Mutations in a nanobody designed against a TfoX N-terminal domain-containing protein

The starting design is a 125-residue nanobody that sets its CDR2 and CDR3 loops against a TfoX N-terminal domain-containing protein from unclassified Candidatus Gracilibacteria. All structures and binding effects described here are computed, not measured.

Target: MKNQFPAFLEYFYYDILRDEARFSVKKLFGEWGIFENDKIFAICHDGEIFFRKNKFLDQSQENQFFYFGKGKKVFLPYFRVDEDIFEDFELLEKYISASVENKI

Starting design: QVQLQESGGGLVQPGGSLRLSCAASGLTLSDYAMGWFRQAPGKEREFVAMIIVMLDVIDYADSVKGRFTISRDNGKNTVYLQMDSLKPEDTAVYYCAANDFRFGLLYDPDDVDSWGQGTQVTVSS

Structure prediction before any mutation:
């Protein structure tokens, strides 16, 4: 089976994060999890990055990641992040740290 | 075959504490949503707490937030529920529950794949 690594995840992982010693990705339930030192901080779905809940995120339900399990919506505490933060590494680091450190 | 075995229930006074354990076999904790439900007499089973290790997700029913803490020991394949500041309304049979989180979470008892036998918690003066 061909690897179906999403193009946006490839961009985010290799071009934005660019630190394979610090970051990793793993396939989860048809989505991709993004980890810092084995602690998940984000999910990639359909060209979008959802960060694990932190104080900087817009936590409205419209930004909340969900998937369908047994025909029902399953909401996770992961929220869409604006791609604008990807080009500001200092801000991106702040978001990553907040997601990793938050004890939800 | 998944098997879940609860322990740690008992009789306790209001304000007291108990720690429940759920030893699991036939699954790896990281691949499952693990959690606790409870059933008071005459009521349906209701969600108490859930942990999903792989996603670093922990959630609680509003009625127990701040008083109950779910945790795990991957080496023992065991999930715990630390129950503090217990109230008479916490009296129930507590059930360990497990679900492959790819197919659902542990909020609706009808979505649960595996149940333990239950352990009685009684909070009375």
């Amino acid at each position: 089976m061909k690897n179906q690594f999403p193009a946006f995840l490839e961009y985010f992982y290799y071009d934005i994060l660019r630190d394979e010693a610090r970051f990793s990705v793993k396939k989860l339930f048809g989505e991709w999890g993004i980890f810092e030192n084995d602690k998940i901080f984000a999910i990639c779905h359909d060209g979008e990055i959802f960060f694990r809940k932190n104080k900087f995120l817009d936590q409205s339900q419209e930004n909340q990641f969900f998937y369908f399990g047994k025909g029902k919506k399953v909401f996770l505490p992961y929220f869409r992040v604006d791609e604008d933060i990807f080009e500001d590494f200092e801000l991106l680091e702040k978001y990553i740290s907040a997601s990793v450190e938050n004890k939800i | 075959q998944v098997q879940l075995q609860e322990s740690g229930g008992g009789l306790v006074q209001p304000g007291g504490s108990l720690r429940l354990s759920c030893a699991a076999s036939g699954l790896t904790l990281s691949d499952y949503a693990m959690g606790w439900f409870r059933q008071a007499p005459g009521k349906e089973r209701e969600f108490v707490a859930m942990i999903i290790v792989m996603l670093d997700v922990i959630d609680y029913a509003d009625s127990v937030k701040g008083r109950f803490t779910i945790s795990r020991d991957n080496g023992k394949n065991t999930v715990y529920l630390q129950m503090d500041s217990l109230k008479p309304e916490d009296t129930a049979v507590y059930y360990c529950a497990a679900n492959d989180f790819r197919f659902g979470l542990l909020y609706d008892p009808d979505d649960v794949d595996s149940w333990g036998q239950g352990t009685q918690v009684t909070v009375s003066s």

Numbering is sequential along each chain, and all mutations are in the binder. In CDR2, M54, L55 and V57 rest on target L28, L76 and P77, respectively, while D56 forms a salt bridge with target R52. In CDR3, F101 and R102 meet target F29, and D111 and D113 pair with target K72 and K70. This is the initial working design.

I58R/F101T replaces an isoleucine that grazes target I104 and a phenylalanine that lies against target F29, with a backbone hydrogen bond to Y67. The result is a predicted loss. No reliable pose emerges, so reduced nonpolar contact and the added charge both remain possible causes.

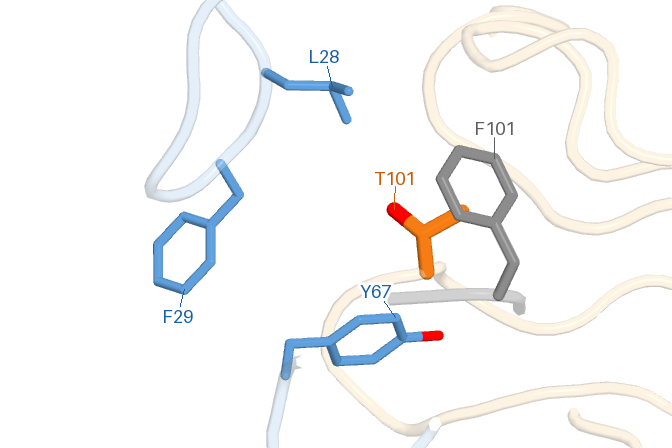
F101T near target L28, F29 and Y67, with the old side chain gray, the new one orange and target residues blue. The close-ups each come from a single predicted structure, whose polar contacts are dashed; the discussion ignores those that don't recur across predictions.

F103L/L105N changes the residues resting on target K70 and V74, respectively. The pair is predicted to be harmless. L103 only brushes K70 and binder L55 leaves target L76, but N105 meets target G69 and V74, and binder Y107 also reaches V74, perhaps compensating.

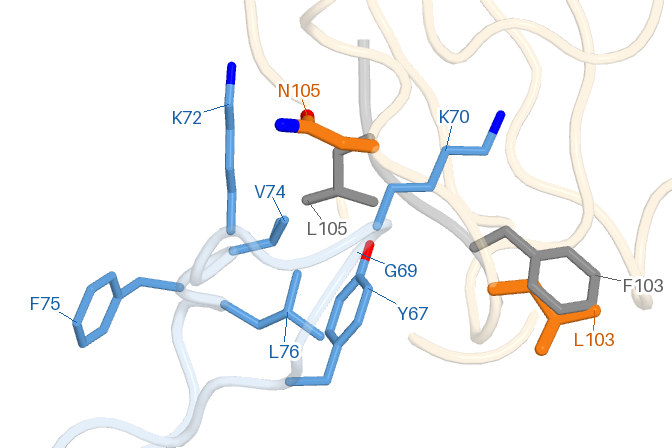
F103L/L105N near target G69, K70 and V74.

G104A/D111Y alters a glycine lightly touching target V74 and the aspartate paired with target K72. The variant scores below the working design. Its placement is uncertain; the added methyl could strain the loop, or the salt bridge could be missed.

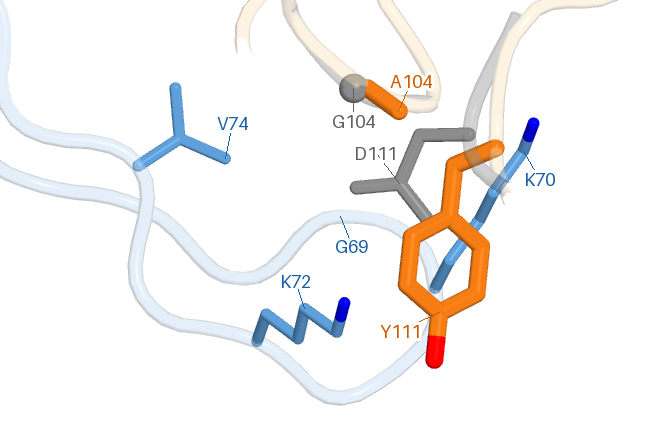
G104A/D111Y overlaid on the earlier pose, near target K72 and V74.

In M54L/D108Q, the original methionine lies on target L28 and the aspartate skims target K72. Predicted binding is essentially unchanged. Leucine keeps the L28 contact, as suits another nonpolar side chain, while Q108 has no lasting partner.

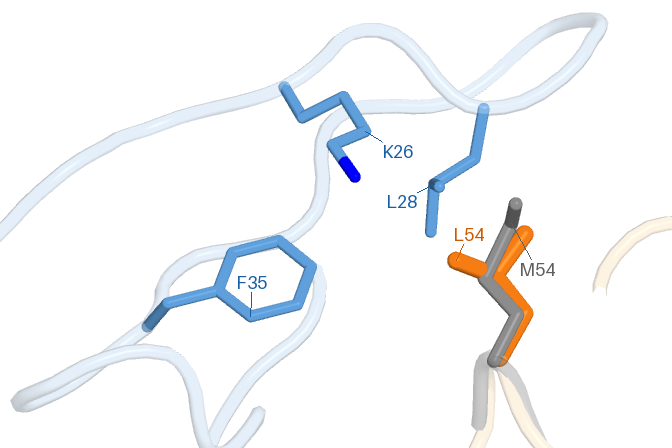
M54L beside target K26, L28 and F35.

F101Y/R102N changes both CDR3 residues that contact target F29. It is computed to be unfavorable and lacks a dependable pose. Either the added hydroxyl or the removal of arginine's long chain might disturb packing around that ring.

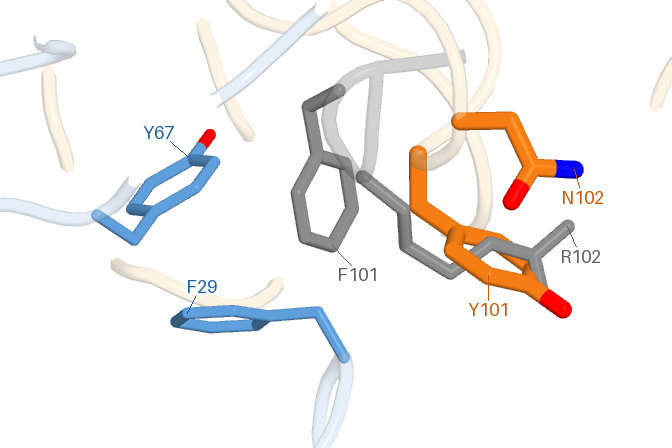
F101Y/R102N overlaid on the earlier pose, near target F29 and Y67.

L55K/L105G replaces two leucines, the first touching target L76 with a backbone hydrogen bond to Y78, the second touching target V74. A large predicted loss follows, with no settled pose. Placing a charge among nonpolar residues and deleting a packing side chain could each contribute.

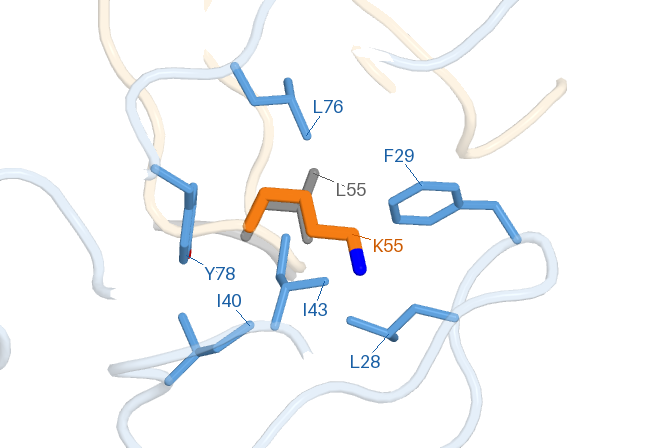
L55K overlaid on the earlier pose, among target L28, I43, L76 and Y78.

M54W/F101I exchanges the side chains on target L28 and F29. This variant scores level with the working design. W54 spreads across target K26, L28 and F35, I101 preserves the phenylalanine's contacts, and binder L55 adds packing against target Y78. The broader contact brings no evident advantage.

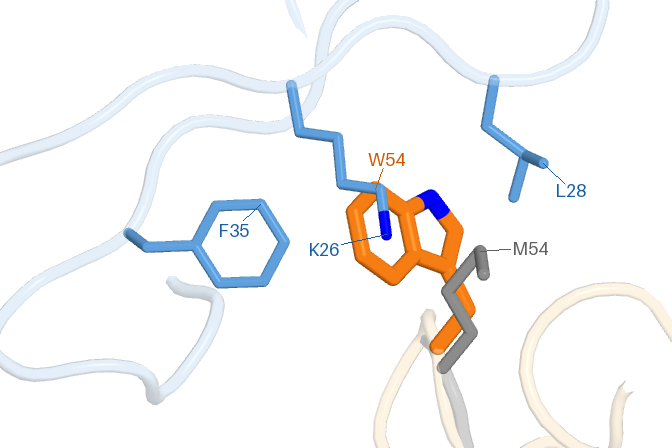
M54W beside target K26, L28 and F35.

F101P/L105I alters the residues lying against target F29 and V74. The computed effect is neutral, although the pose shifts. Proline, which has no amide hydrogen, loses the bond to target Y67 and scarcely reaches F29, while I105 stays on V74. Binder D111 switches from target K72 to K70 and binder I58 settles on target I104, possibly offsetting packing lost by binder L55 and F103.

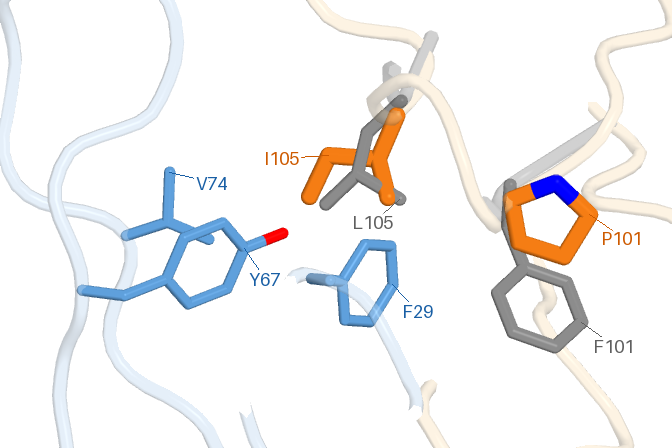
F101P/L105I near target F29, Y67 and V74, with the old binder overlaid on the new pose.

I58V/D111Y shortens the residue grazing target I104 and again removes the salt bridge to target K72. The combination is predicted to be harmless. V58 makes no steady contact, and Y111 leans on target K70. The bridge thus appears dispensable, which casts suspicion on G104A in the earlier pairing.

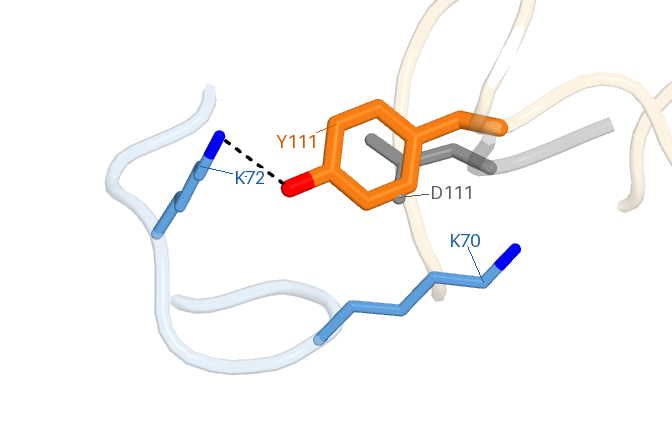
D111Y beside target K70 and K72.

L55Y/V57I enlarges the CDR2 residues resting on target L76 and P77. It gives a predicted gain and becomes the working design. Y55 contacts target L28, E31, I43, L76 and Y78, keeps the backbone bond to Y78 and adds a hydrogen bond to E31. I57 spans target L76, P77 and Y78. Fuller coverage of this largely nonpolar patch probably helps, though neither mutation is tested alone.

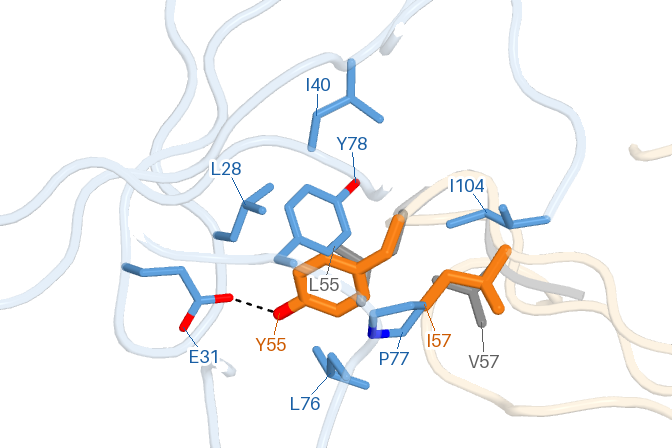
L55Y/V57I among target L28, E31, L76, P77 and Y78.

D31M/I57S changes a CDR1 aspartate with no stable partner and the isoleucine spanning target L76 to Y78. Neither gain nor loss is predicted, and the pair is not kept. M31 finds no partner either, and S57 retains only P77. Several other contacts lapse while binder F101 gains packing on target Y67. Bulk at position 57 seems optional.

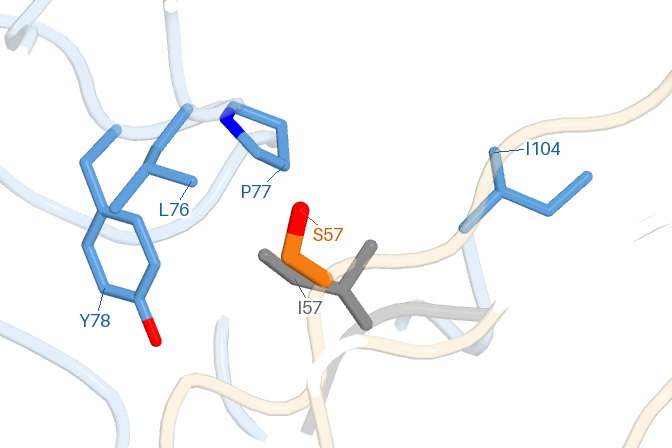
I57S near target L76, P77 and Y78.

M54H/I57V replaces the methionine on target L28 and trims the isoleucine over target L76 to Y78. It scores far below the working design and cannot be placed reliably. Since position 57 has already accommodated valine and serine, histidine is the likelier cause, perhaps being too polar for a site that accepts methionine, leucine and tryptophan.

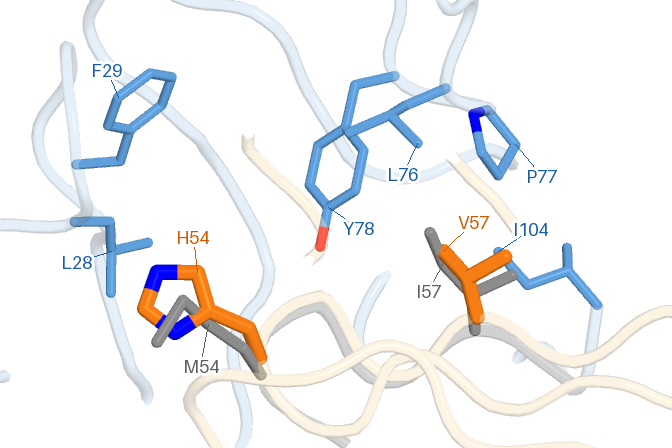
M54H/I57V near target L28, F29 and P77.

Y55N/I58S removes the ring lying among target L28, L76 and Y78 and changes I58, whose backbone now hydrogen-bonds to that of target I104. The pair is predicted to be very harmful, leaving no trustworthy pose. Asparagine is probably too small and polar to replace tyrosine, although serine may share the blame.

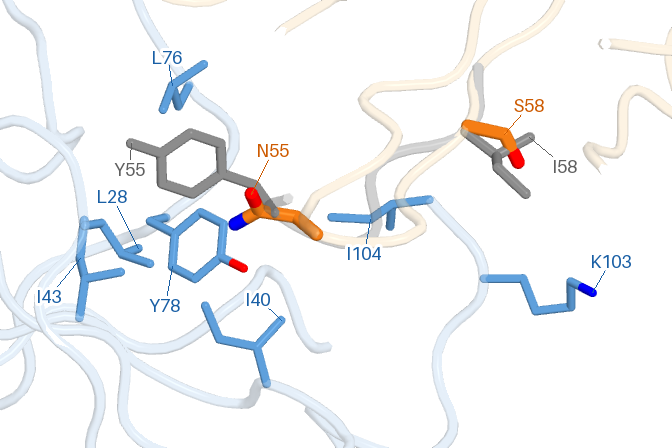
Y55N/I58S overlaid on the earlier pose, near target L28, L76, Y78 and I104.

F103D/G104S changes the phenylalanine against target K70 and the glycine skimming target V74. It is computed to be favorable and is carried forward. D103 keeps the K70 contact and adds a salt bridge, while S104 hardly engages V74. Charge pairing plausibly outweighs the loss of some CDR2 contacts, but its share is not isolated.

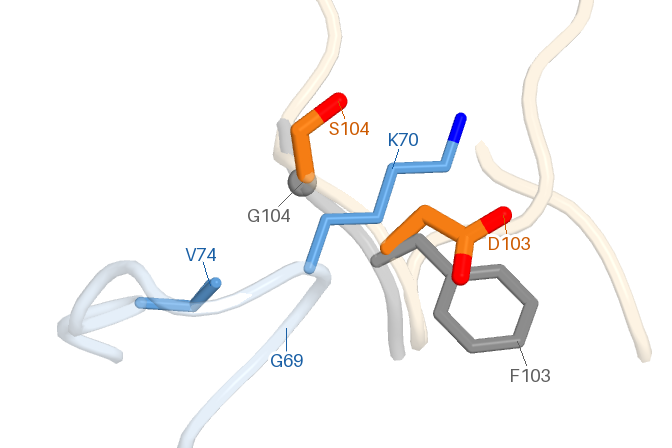
F103D/G104S beside target G69, K70 and V74.

Y55T/L105E replaces the tyrosine bonded to target E31 and Y78 and the leucine on target V74. The predicted loss is large, and the pose is unresolved. Threonine likely leaves the tyrosine's site underfilled, and glutamate would put a charge against a nonpolar surface.

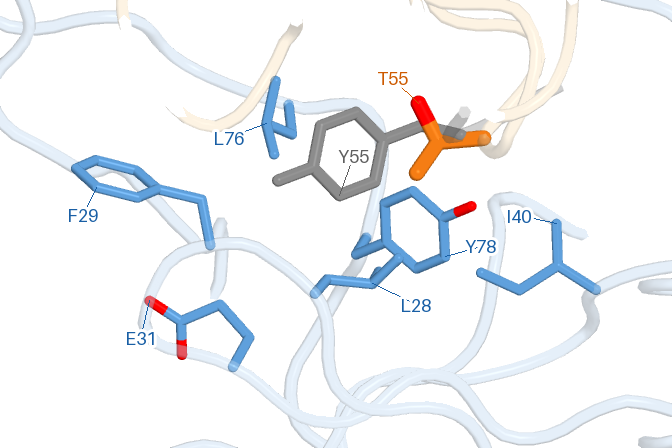
Y55T among target L28, E31, L76 and Y78.

F101I/S104G changes a phenylalanine that now retains only its backbone bond to target Y67 and reverts the serine brushing target V74. The variant scores above the working design and replaces it. I101 keeps the bond and packs against target F29, as binder D31 and M54 now do, and binder Y55 regains target I43. G104 still only grazes V74. A closer fit around F29, restored loop flexibility or both may be responsible.

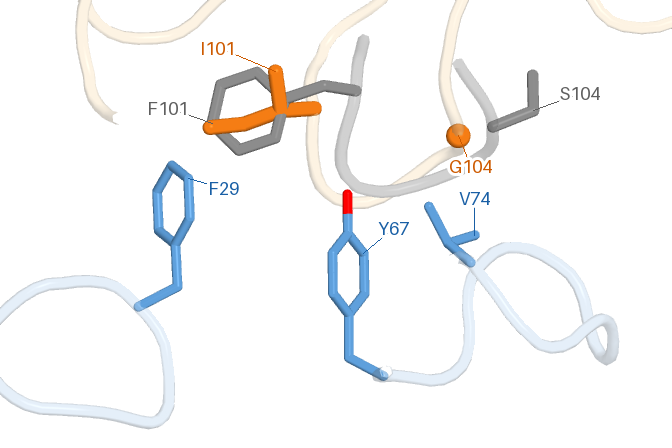
F101I/S104G near target F29, Y67 and V74.

The best design overall is this one, carrying L55Y/V57I/F101I/F103D. It scores far above the start, and its interface is modelled with confidence.

Final design: QVQLQESGGGLVQPGGSLRLSCAASGLTLSDYAMGWFRQAPGKEREFVAMIIVMYDIIDYADSVKGRFTISRDNGKNTVYLQMDSLKPEDTAVYYCAANDIRDGLLYDPDDVDSWGQGTQVTVSS

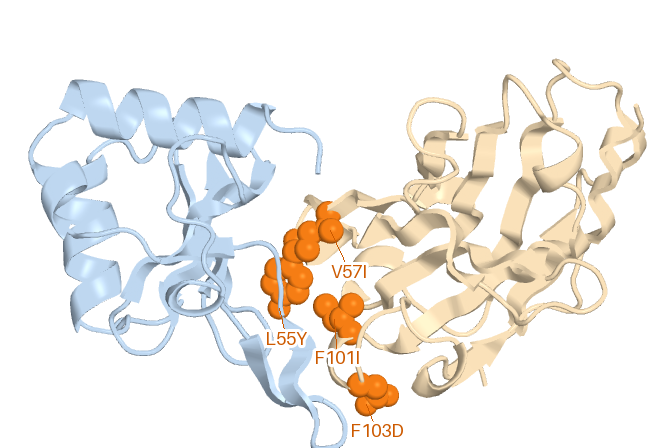
The final complex, with the target pale blue, the binder pale orange and side chains that differ from the start as orange spheres.

The predictions favor nonpolar packing flanked by acidic residues. In CDR2, they favor tyrosine at 55, covering target L28, I43, L76 and Y78 and bonding to E31, with a hydrophobic residue at 54 against target L28. Position 57 is more permissive. In CDR3, they favor a nonpolar residue such as isoleucine at 101 on target F29, followed by the retained R102, aspartate at 103 and glycine at 104. Position 105 accepts leucine, isoleucine or asparagine against target V74. Binder D103 touches target K70 in the final model, but the salt bridges to target R52, K72 and K70 come from binder D56, D111 and D113, of which only D111 is tested and appears replaceable. The main changes to avoid, each inferred from paired mutations, are lysine or small polar residues at 55, histidine at 54, and possibly glycine or glutamate at 105.